A surface of exposed helices and loops poses a chemical problem: its nonpolar side chains lie among lysines and glutamates, and a binder must cover the former without leaving buried charges unpaired. Here the surface belongs to a putative translational inhibitor protein, and the binder is a 67-residue miniprotein that meets it with a beta sheet.

Target sequence: MSEKLEAVATSEAPAALGAYSQAVKANGFVFVSGQLGIDPATGELAGESAGEQAAQALKNIKHILDTAGSGIENVCRATIYMKNVEDFHEVDDVYAKVFIGSVKPARVAFGGNDIPKGALVEIDAIAVL

Starting binder: MKRYLVTDDKGREFYIDVYETEDYRVDVYEFDDGNSSVVLFVIRYKKDGKFRYKYIAAPASNVKLVA

Backbone model:
Amino acid sequence: MSEKLEAVATSEAPAALGAYSQAVKANGFVFVSGQLGIDPATGELAGESAGEQAAQALKNIKHILDTAGSGIENVCRATIYMKNVEDFHEVDDVYAKVFIGSVKPARVAFGGNDIPKGALVEIDAIAVL
Amino acid sequence: MKRYLVTDDKGREFYIDVYETEDYRVDVYEFDDGNSSVVLFVIRYKKDGKFRYKYIAAPASNVKLVA
């Protein structure tokens, strides 16, 4: 094998500004870094609500997965980090509208997080290739 | 301004107008690989001095840009 780990990068999601990749491909999986609800065109949070931020975070994940040669439909695991667990129903309402396949991702969701940039939600994902 | 005709799962039709003011904004997200299978509308509006949020999704086949 010429490479065990393959980095994924796209300008259609927020740039990785640090010692990490937007995603890494390995062993038939794609590991997507936690995504904030930041619009890559503006560099700002897409809105003040958790639902607005969840929608944008999931779009960022979609773009990264599409670049990797996978897709949102291939997500097998998702983690939802919330600043406040009270936002769960709003975030879940958005999440459920995106993951419409017959096999839903395995998932954990929890609050009590200090999330960077004042964000209310962060989402990571693992997908199959 | 864009206007979408949306058909819900009971066959009822309604419009979503996409524009932005201080008190109203709609963001439109499509989730699928070049063949949109779900369109998600994220609606922010003001009522009684407070911002409220509505999240509406429909299969792309049930969403038509009409203006």
């Amino acid at each position: 094998m010429s490479e065990k780990l393959e980095a994924v990068a796209t300008s259609e999601a927020p740039a990785a500004l640090g010692a990490y990749s937007q995603a890494v491909k390995a062993n038939g999986f794609v590991f997507v870094s936690g995504q904030l609800g930041i619009d890559p065109a503006t560099g700002e949070l897409a809105g003040e609500s958790a639902g607005e931020q969840a929608a944008q975070a999931l779009k960022n994940i979609k773009h990264i997965l599409d670049t990797a040669g996978s897709g949102i439909e291939n997500v097998c695991r998702a983690t939802i980090y919330m600043k406040n667990v009270e936002d769960f129903h709003e975030v879940d309402d958005v999440y459920a509208k995106v993951f419409i396949g017959s096999v839903k991702p395995a998932r954990v969701a929890f609050g009590g997080n200090d999330i960077p940039k004042g964000a209310l939600v962060e989402i990571d994902a693992i997908a199959v290739l | 301004m864009k206007r979408y005709l949306v058909t819900d799962d009971k066959g009822r039709e309604f419009y979503i107008d996409v524009y932005e003011t201080e008190d109203y904004r709609v963001d439109v997200y499509e989730f699928d690989d070049g063949n949109s299978s779900v369109v998600l509308f994220v609606i922010r509006y003001k009522k009684d001095g407070k911002f409220r949020y509505k999240y509406i999704a429909a299969p792309a086949s049930n969403v038509k840009l009409v203006a």

Every structure and binding outcome described here is computed, not measured. Each candidate is built from the template, the best design so far, and compared with it. Substitutions always refer to the binder.

## Candidate 1

E30I with Y55V ranks far worse than the starting design, and no reliable complex is predicted. Binder E30 only grazes the target, whereas Y55 hydrogen-bonds to target S49 and E90 and rests against G51 and V94. Valine has neither the reach nor the hydroxyl, making it the likelier cause.

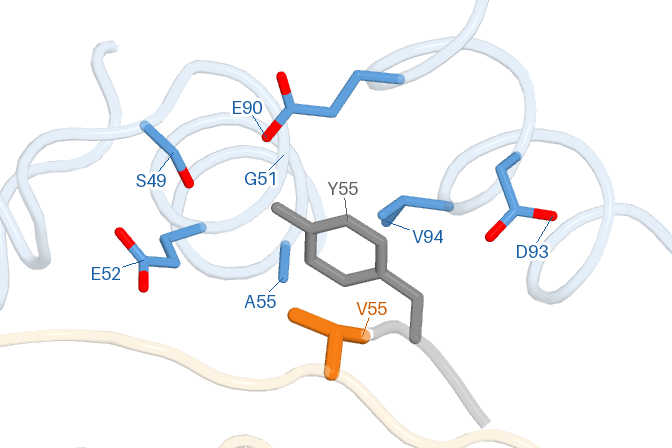
Y55V near target S49, E90 and V94, with the old side chain gray, the new one orange and target residues blue. Throughout, dashed lines are the polar contacts of just the one model drawn; some don't hold up in repeat predictions, and the text doesn't count them.

## Candidate 2

R25L plus R44M is predicted to be strongly deleterious, leaving the binder's placement uncertain. In the template, R25 forms a salt bridge with target E52 and a hydrogen bond to the A46 backbone, while binder R44 brushes E52. Removing two positive charges probably suits this acidic patch poorly.

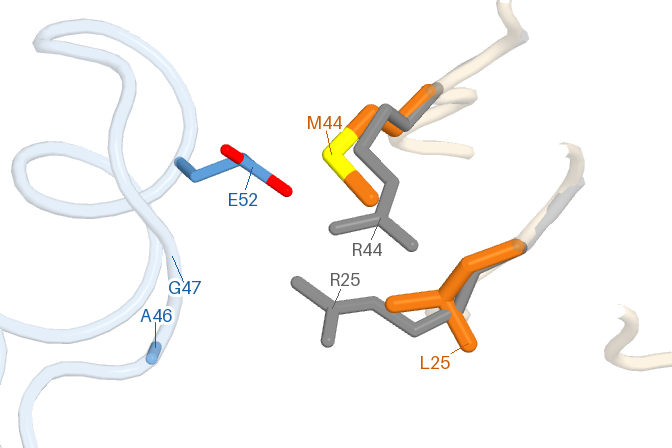
R25L and R44M, laid onto the template's pose, beside target A46, G47 and E52.

## Candidate 3

Combining D32E and V38Q is predicted to be neutral. Binder Q38 keeps valine's contact with target I100 and adds a hydrogen bond to the K97 backbone. Binder E32 stays peripheral, and D33 now meets target E73. These extra contacts bring no evident advantage, and the template stays.

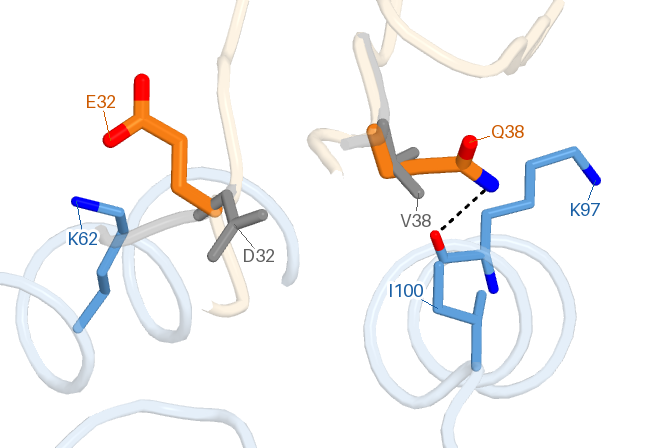
V38Q and D32E with target K62, K97 and I100.

## Candidate 4

With D27E and Y29M, predicted affinity is much lower, and no convincing pose emerges. Binder Y29 lies across target A55, Q56 and K59 and hydrogen-bonds to Q56. Methionine gives up the ring and hydroxyl, while glutamate at 27 retains a negative charge that may repel target E52.

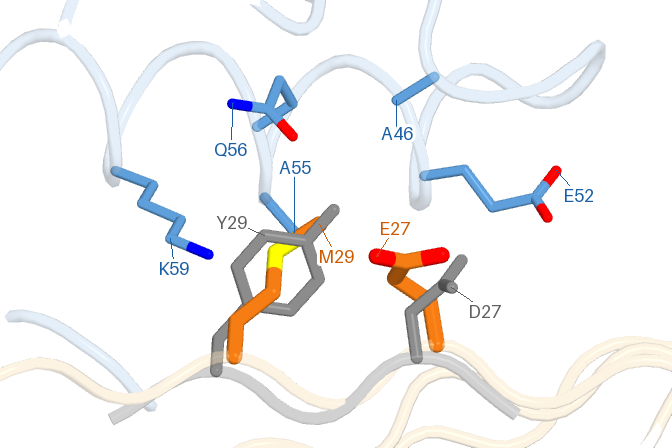
Y29M and D27E near target E52, A55, Q56 and K59.

## Candidate 5

The pair L40P and A57L ranks far worse and cannot be placed with confidence. Both original residues touch target K97. Proline removes a backbone hydrogen-bond donor and may distort strand 4, while leucine may crowd the space that alanine occupies on strand 5.

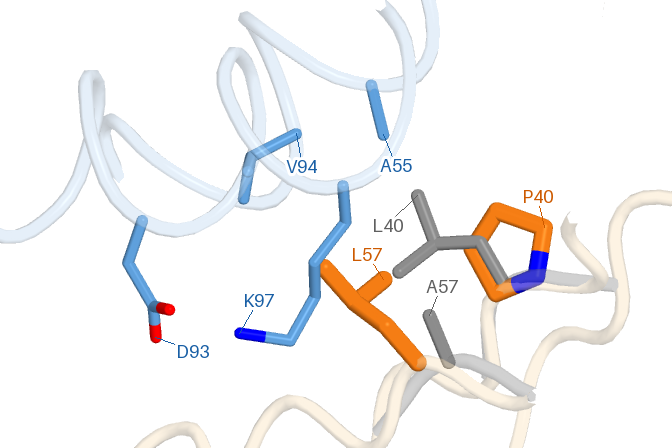
A57L and L40P, overlaid on the template's pose, near target A55, V94 and K97.

## Candidate 6

Predicted affinity falls sharply with F31W and S37N, and the binding mode becomes uncertain. Binder F31 sits among target L58, K59 and V98, where tryptophan may be too bulky. Binder S37 has no lasting target contact, though an effect on the fold remains possible.

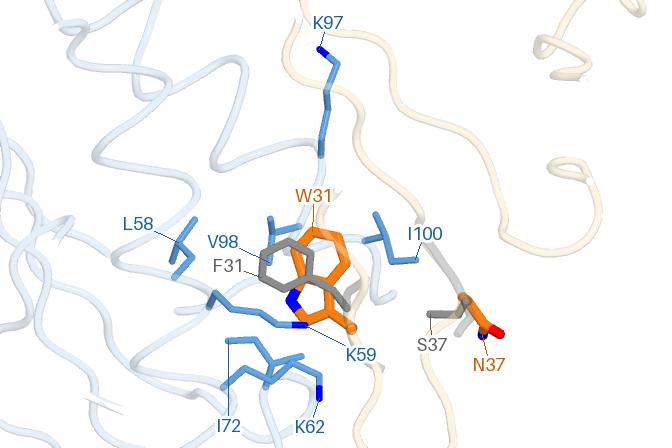
F31W and S37N, overlaid on the template's pose, with target L58, K59, V98 and I100.

## Candidate 7

D27K together with L40D ranks far worse, yielding no dependable complex. Lysine could in principle complement target E52. However, aspartate replaces a leucine lying against target K97, and the cost of burying its charge may overwhelm any benefit.

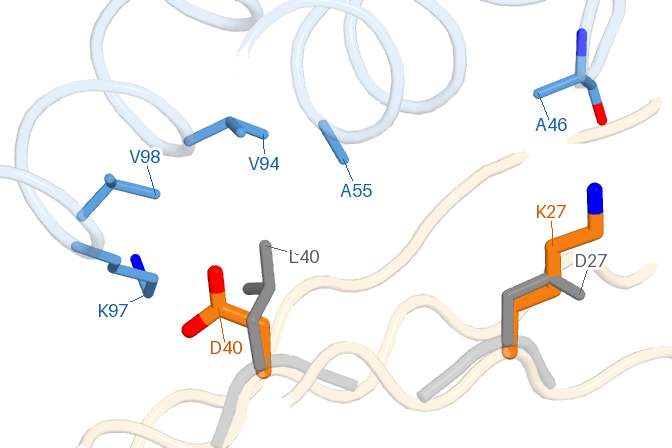
L40D and D27K, laid onto the template's pose, near target A46, V94 and K97.

## Candidate 8

V42N and Y53Q are predicted to be strongly deleterious together, with no settled pose. Binder V42 and Y53 both lean on target E52, and the tyrosine also covers target S49. Two amides probably replace that packing surface poorly.

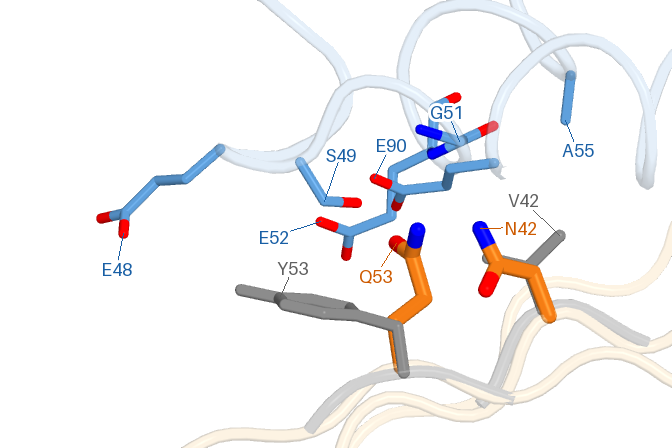
Y53Q and V42N, overlaid on the template's pose, beside target E48, S49 and E52.

## Candidate 9

D33Y with V42T ranks better. Binder D33, in a loop, has no steady partner, but tyrosine reaches target I72, E73 and V98 through G101, hydrogen-bonding to the backbones of V98 and I100. Binder F31 also gains contact with target I72, while T42 touches the target only lightly. The tyrosine is the likelier source of the gain, and both substitutions enter the template.

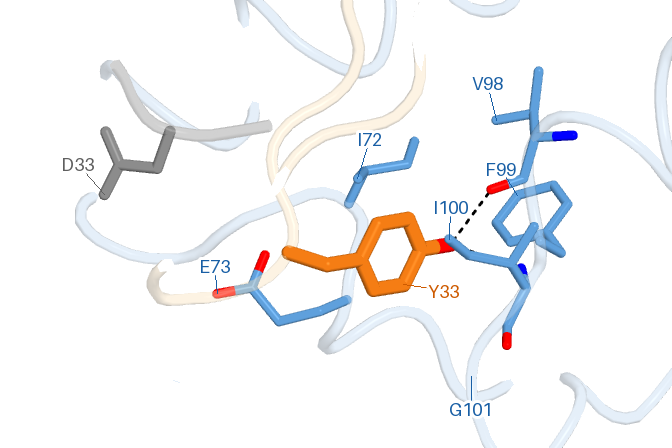
D33Y with target I72, E73, V98 and I100, the old binder laid onto the new pose.

## Candidate 10

Against this new template, L40I plus Y53R ranks far worse. The binder shifts: I40 meets target E52 instead of K97, and R53 trades tyrosine's packing for a salt bridge with target E48. Binder Y29 loses its packing against target A55 and Q56, and binder R25 its bond to A46. The new contacts apparently cannot make up for these losses.

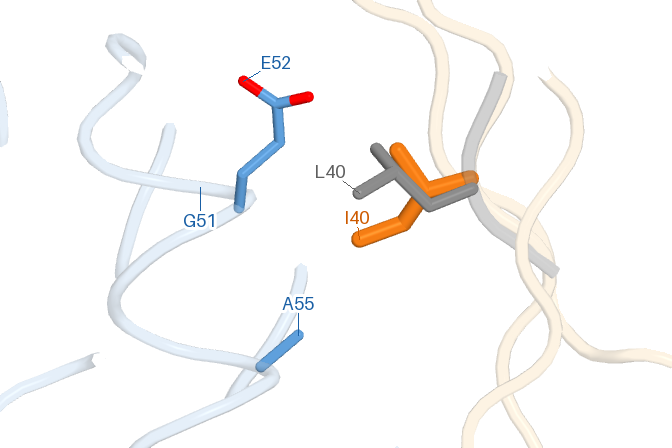
L40I near target G51, E52 and A55, the old binder laid onto the new pose.

## Candidate 11

F31Y and Y33Q give much lower predicted affinity. Binder Y31 gains a hydrogen bond to the target A55 backbone but loses K62 and I72. Binder Q33 keeps only the bond to target V98 and packing against I100, and binder L40 parts from K97. Broad packing seems to matter more here than one new polar bond.

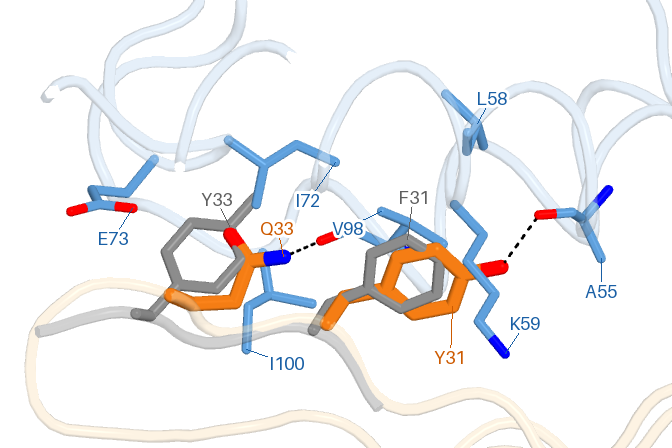
F31Y and Y33Q among target A55, L58, I72, V98 and I100.

## Candidate 12

R25D combined with A57L is predicted to be highly deleterious, and the complex is poorly defined. Aspartate replaces the arginine bonded to target A46, bringing negative charge toward an acidic patch. Leucine may again crowd target K97, although its effect is not isolated.

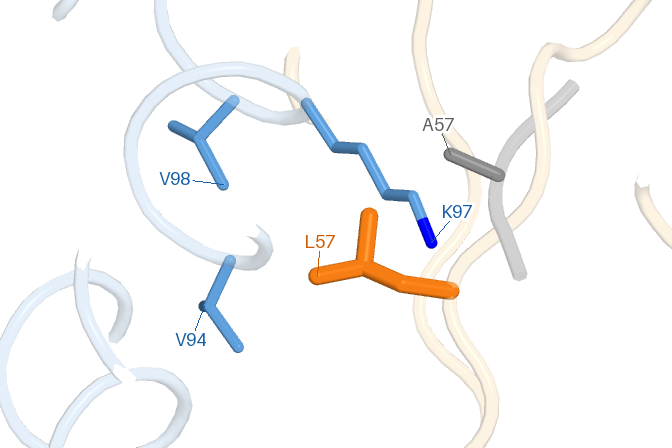
A57L beside target V94, K97 and V98.

## Candidate 13

V18A combined with D27N gives much higher predicted affinity. Asparagine removes a negative charge beside target E52 and hydrogen-bonds to the A46 backbone. Binder R25 gives up that backbone and pairs with target E48, while binder E30 and D32 engage target K59 and K62. Binder F31 and Y33 lose contact with target I72 and E73, respectively. Because position 18 has no steady target contact, relief of repulsion at 27 is the likelier explanation. Both substitutions join the template.

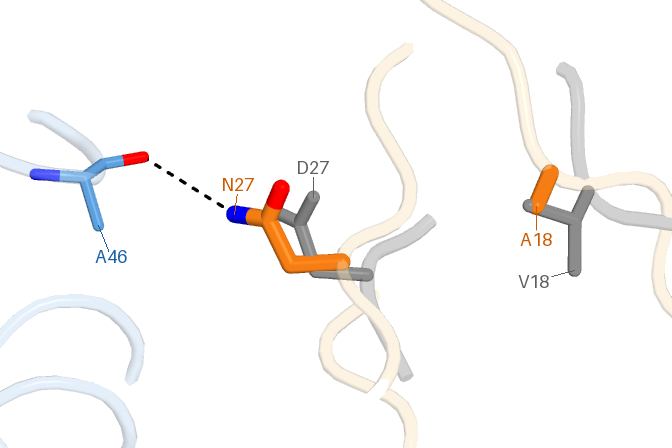
D27N and V18A, shown with target A46.

## Candidate 14

D32Q with Y55S ranks worse than the updated template. Glutamine forfeits a salt bridge to target K62. Serine finds hydrogen bonds to target D93 and K97 but abandons tyrosine's contacts with S49, G51, E90 and V94. Either loss could account for the decline.

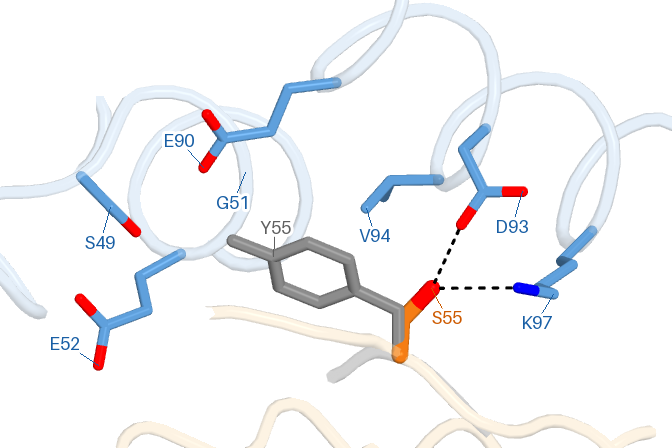
Y55S among target S49, E90, D93, V94 and K97.

## Candidate 15

Predicted affinity is lower for Y29F plus Y53Q. Phenylalanine preserves the ring's packing but cannot hydrogen-bond to target Q56. Glutamine keeps contact with target S49 while losing E48 and E52. Both tyrosines plausibly contribute, in shares this pair cannot separate.

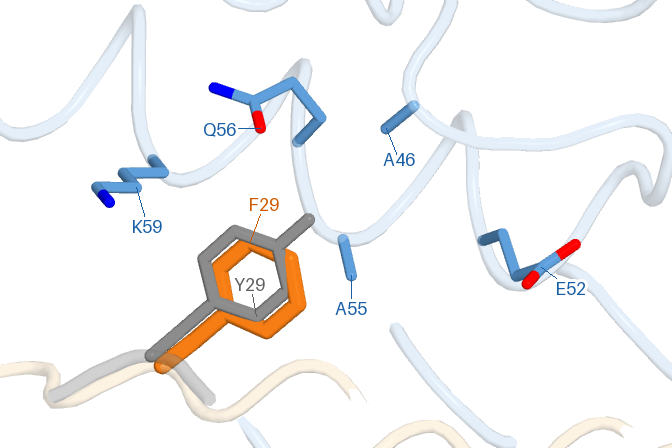
Y29F against target A55, Q56 and K59.

## Candidate 16

F31G and R44M together rank far worse, without a trustworthy pose. Glycine removes the ring that fits among target L58, K59, K62 and V98, and may loosen strand 3. Methionine cannot maintain arginine's salt bridge with target E48.

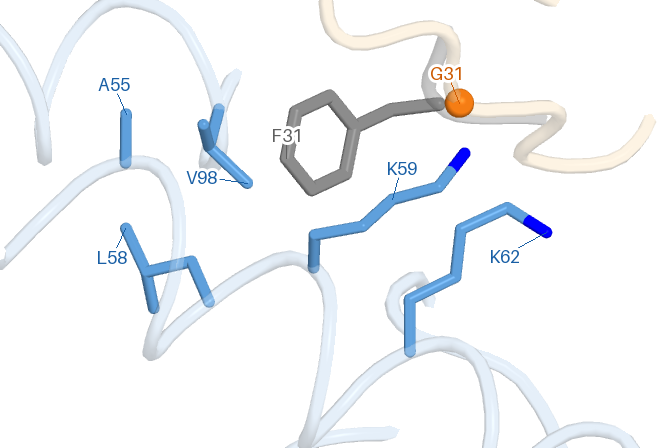
F31G, laid onto the template's pose, with target L58, K59, K62 and V98.

## Candidate 17

E30W with F31Y is predicted to be strongly deleterious. The binder moves, W30 loses the backbone hydrogen bond to target K59, and binder Y31 touches only target A55 and K59. The salt bridges of binder R25 and the hydrogen bond of N27 also disappear. As in candidate 11, a hydroxyl at 31 may suit its partly nonpolar surroundings badly.

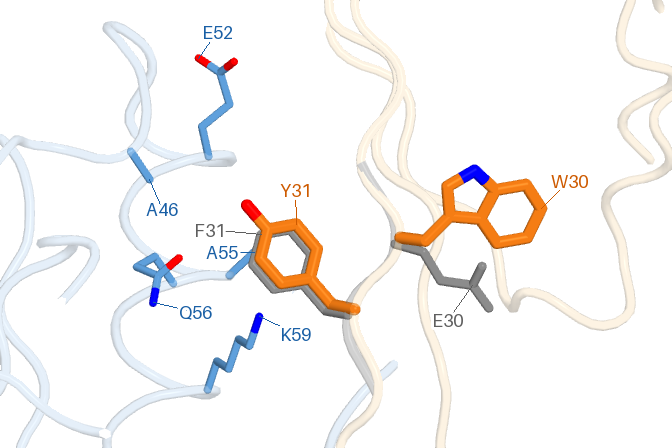
F31Y and E30W with target A55, Q56 and K59, the old binder laid onto the new pose.

## The final design and its interface

Candidate 13 ranks best overall and far better than the start, with a confidently predicted interface. It carries V18A, D27N, D33Y and V42T.

Final binder: MKRYLVTDDKGREFYIDAYETEDYRVNVYEFDYGNSSVVLFTIRYKKDGKFRYKYIAAPASNVKLVA

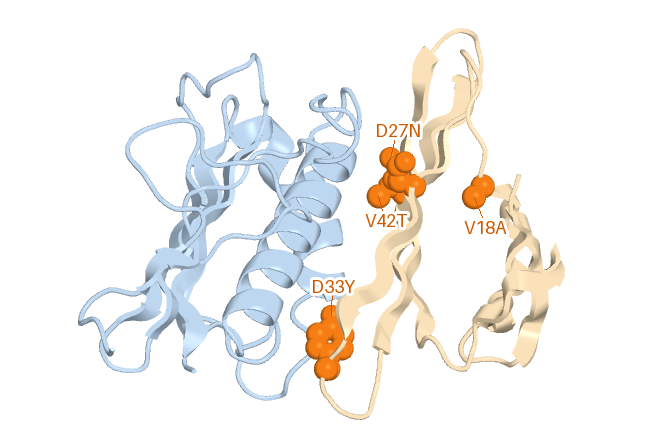
The final complex, with the target pale blue, the binder pale orange and the side chains from V18A, D27N, D33Y and V42T as orange spheres.

The predictions favor a sheet and loop rich in aromatic side chains. Phenylalanine at binder position 31 fits against target L58 and V98, and tyrosine at 33 extends the interface to target I72 and I100. Tyrosines at 29, 53 and 55 combine packing with hydrogen bonds to target Q56, E48, and S49 and E90, respectively. Binder L40 and A57 supply nonpolar contact with target K97.

Around these residues, the models prefer complementary charge: arginines at 25 and 44 facing the target's E48 and E52 patch, neutral asparagine at 27, and aspartate at 32 beside target K62. They disfavor acids facing that acidic patch, smaller replacements for the tyrosines, a larger, more polar or absent ring at 31, and proline or aspartate at 40. Because every candidate changes two residues, each single-position preference remains an inference.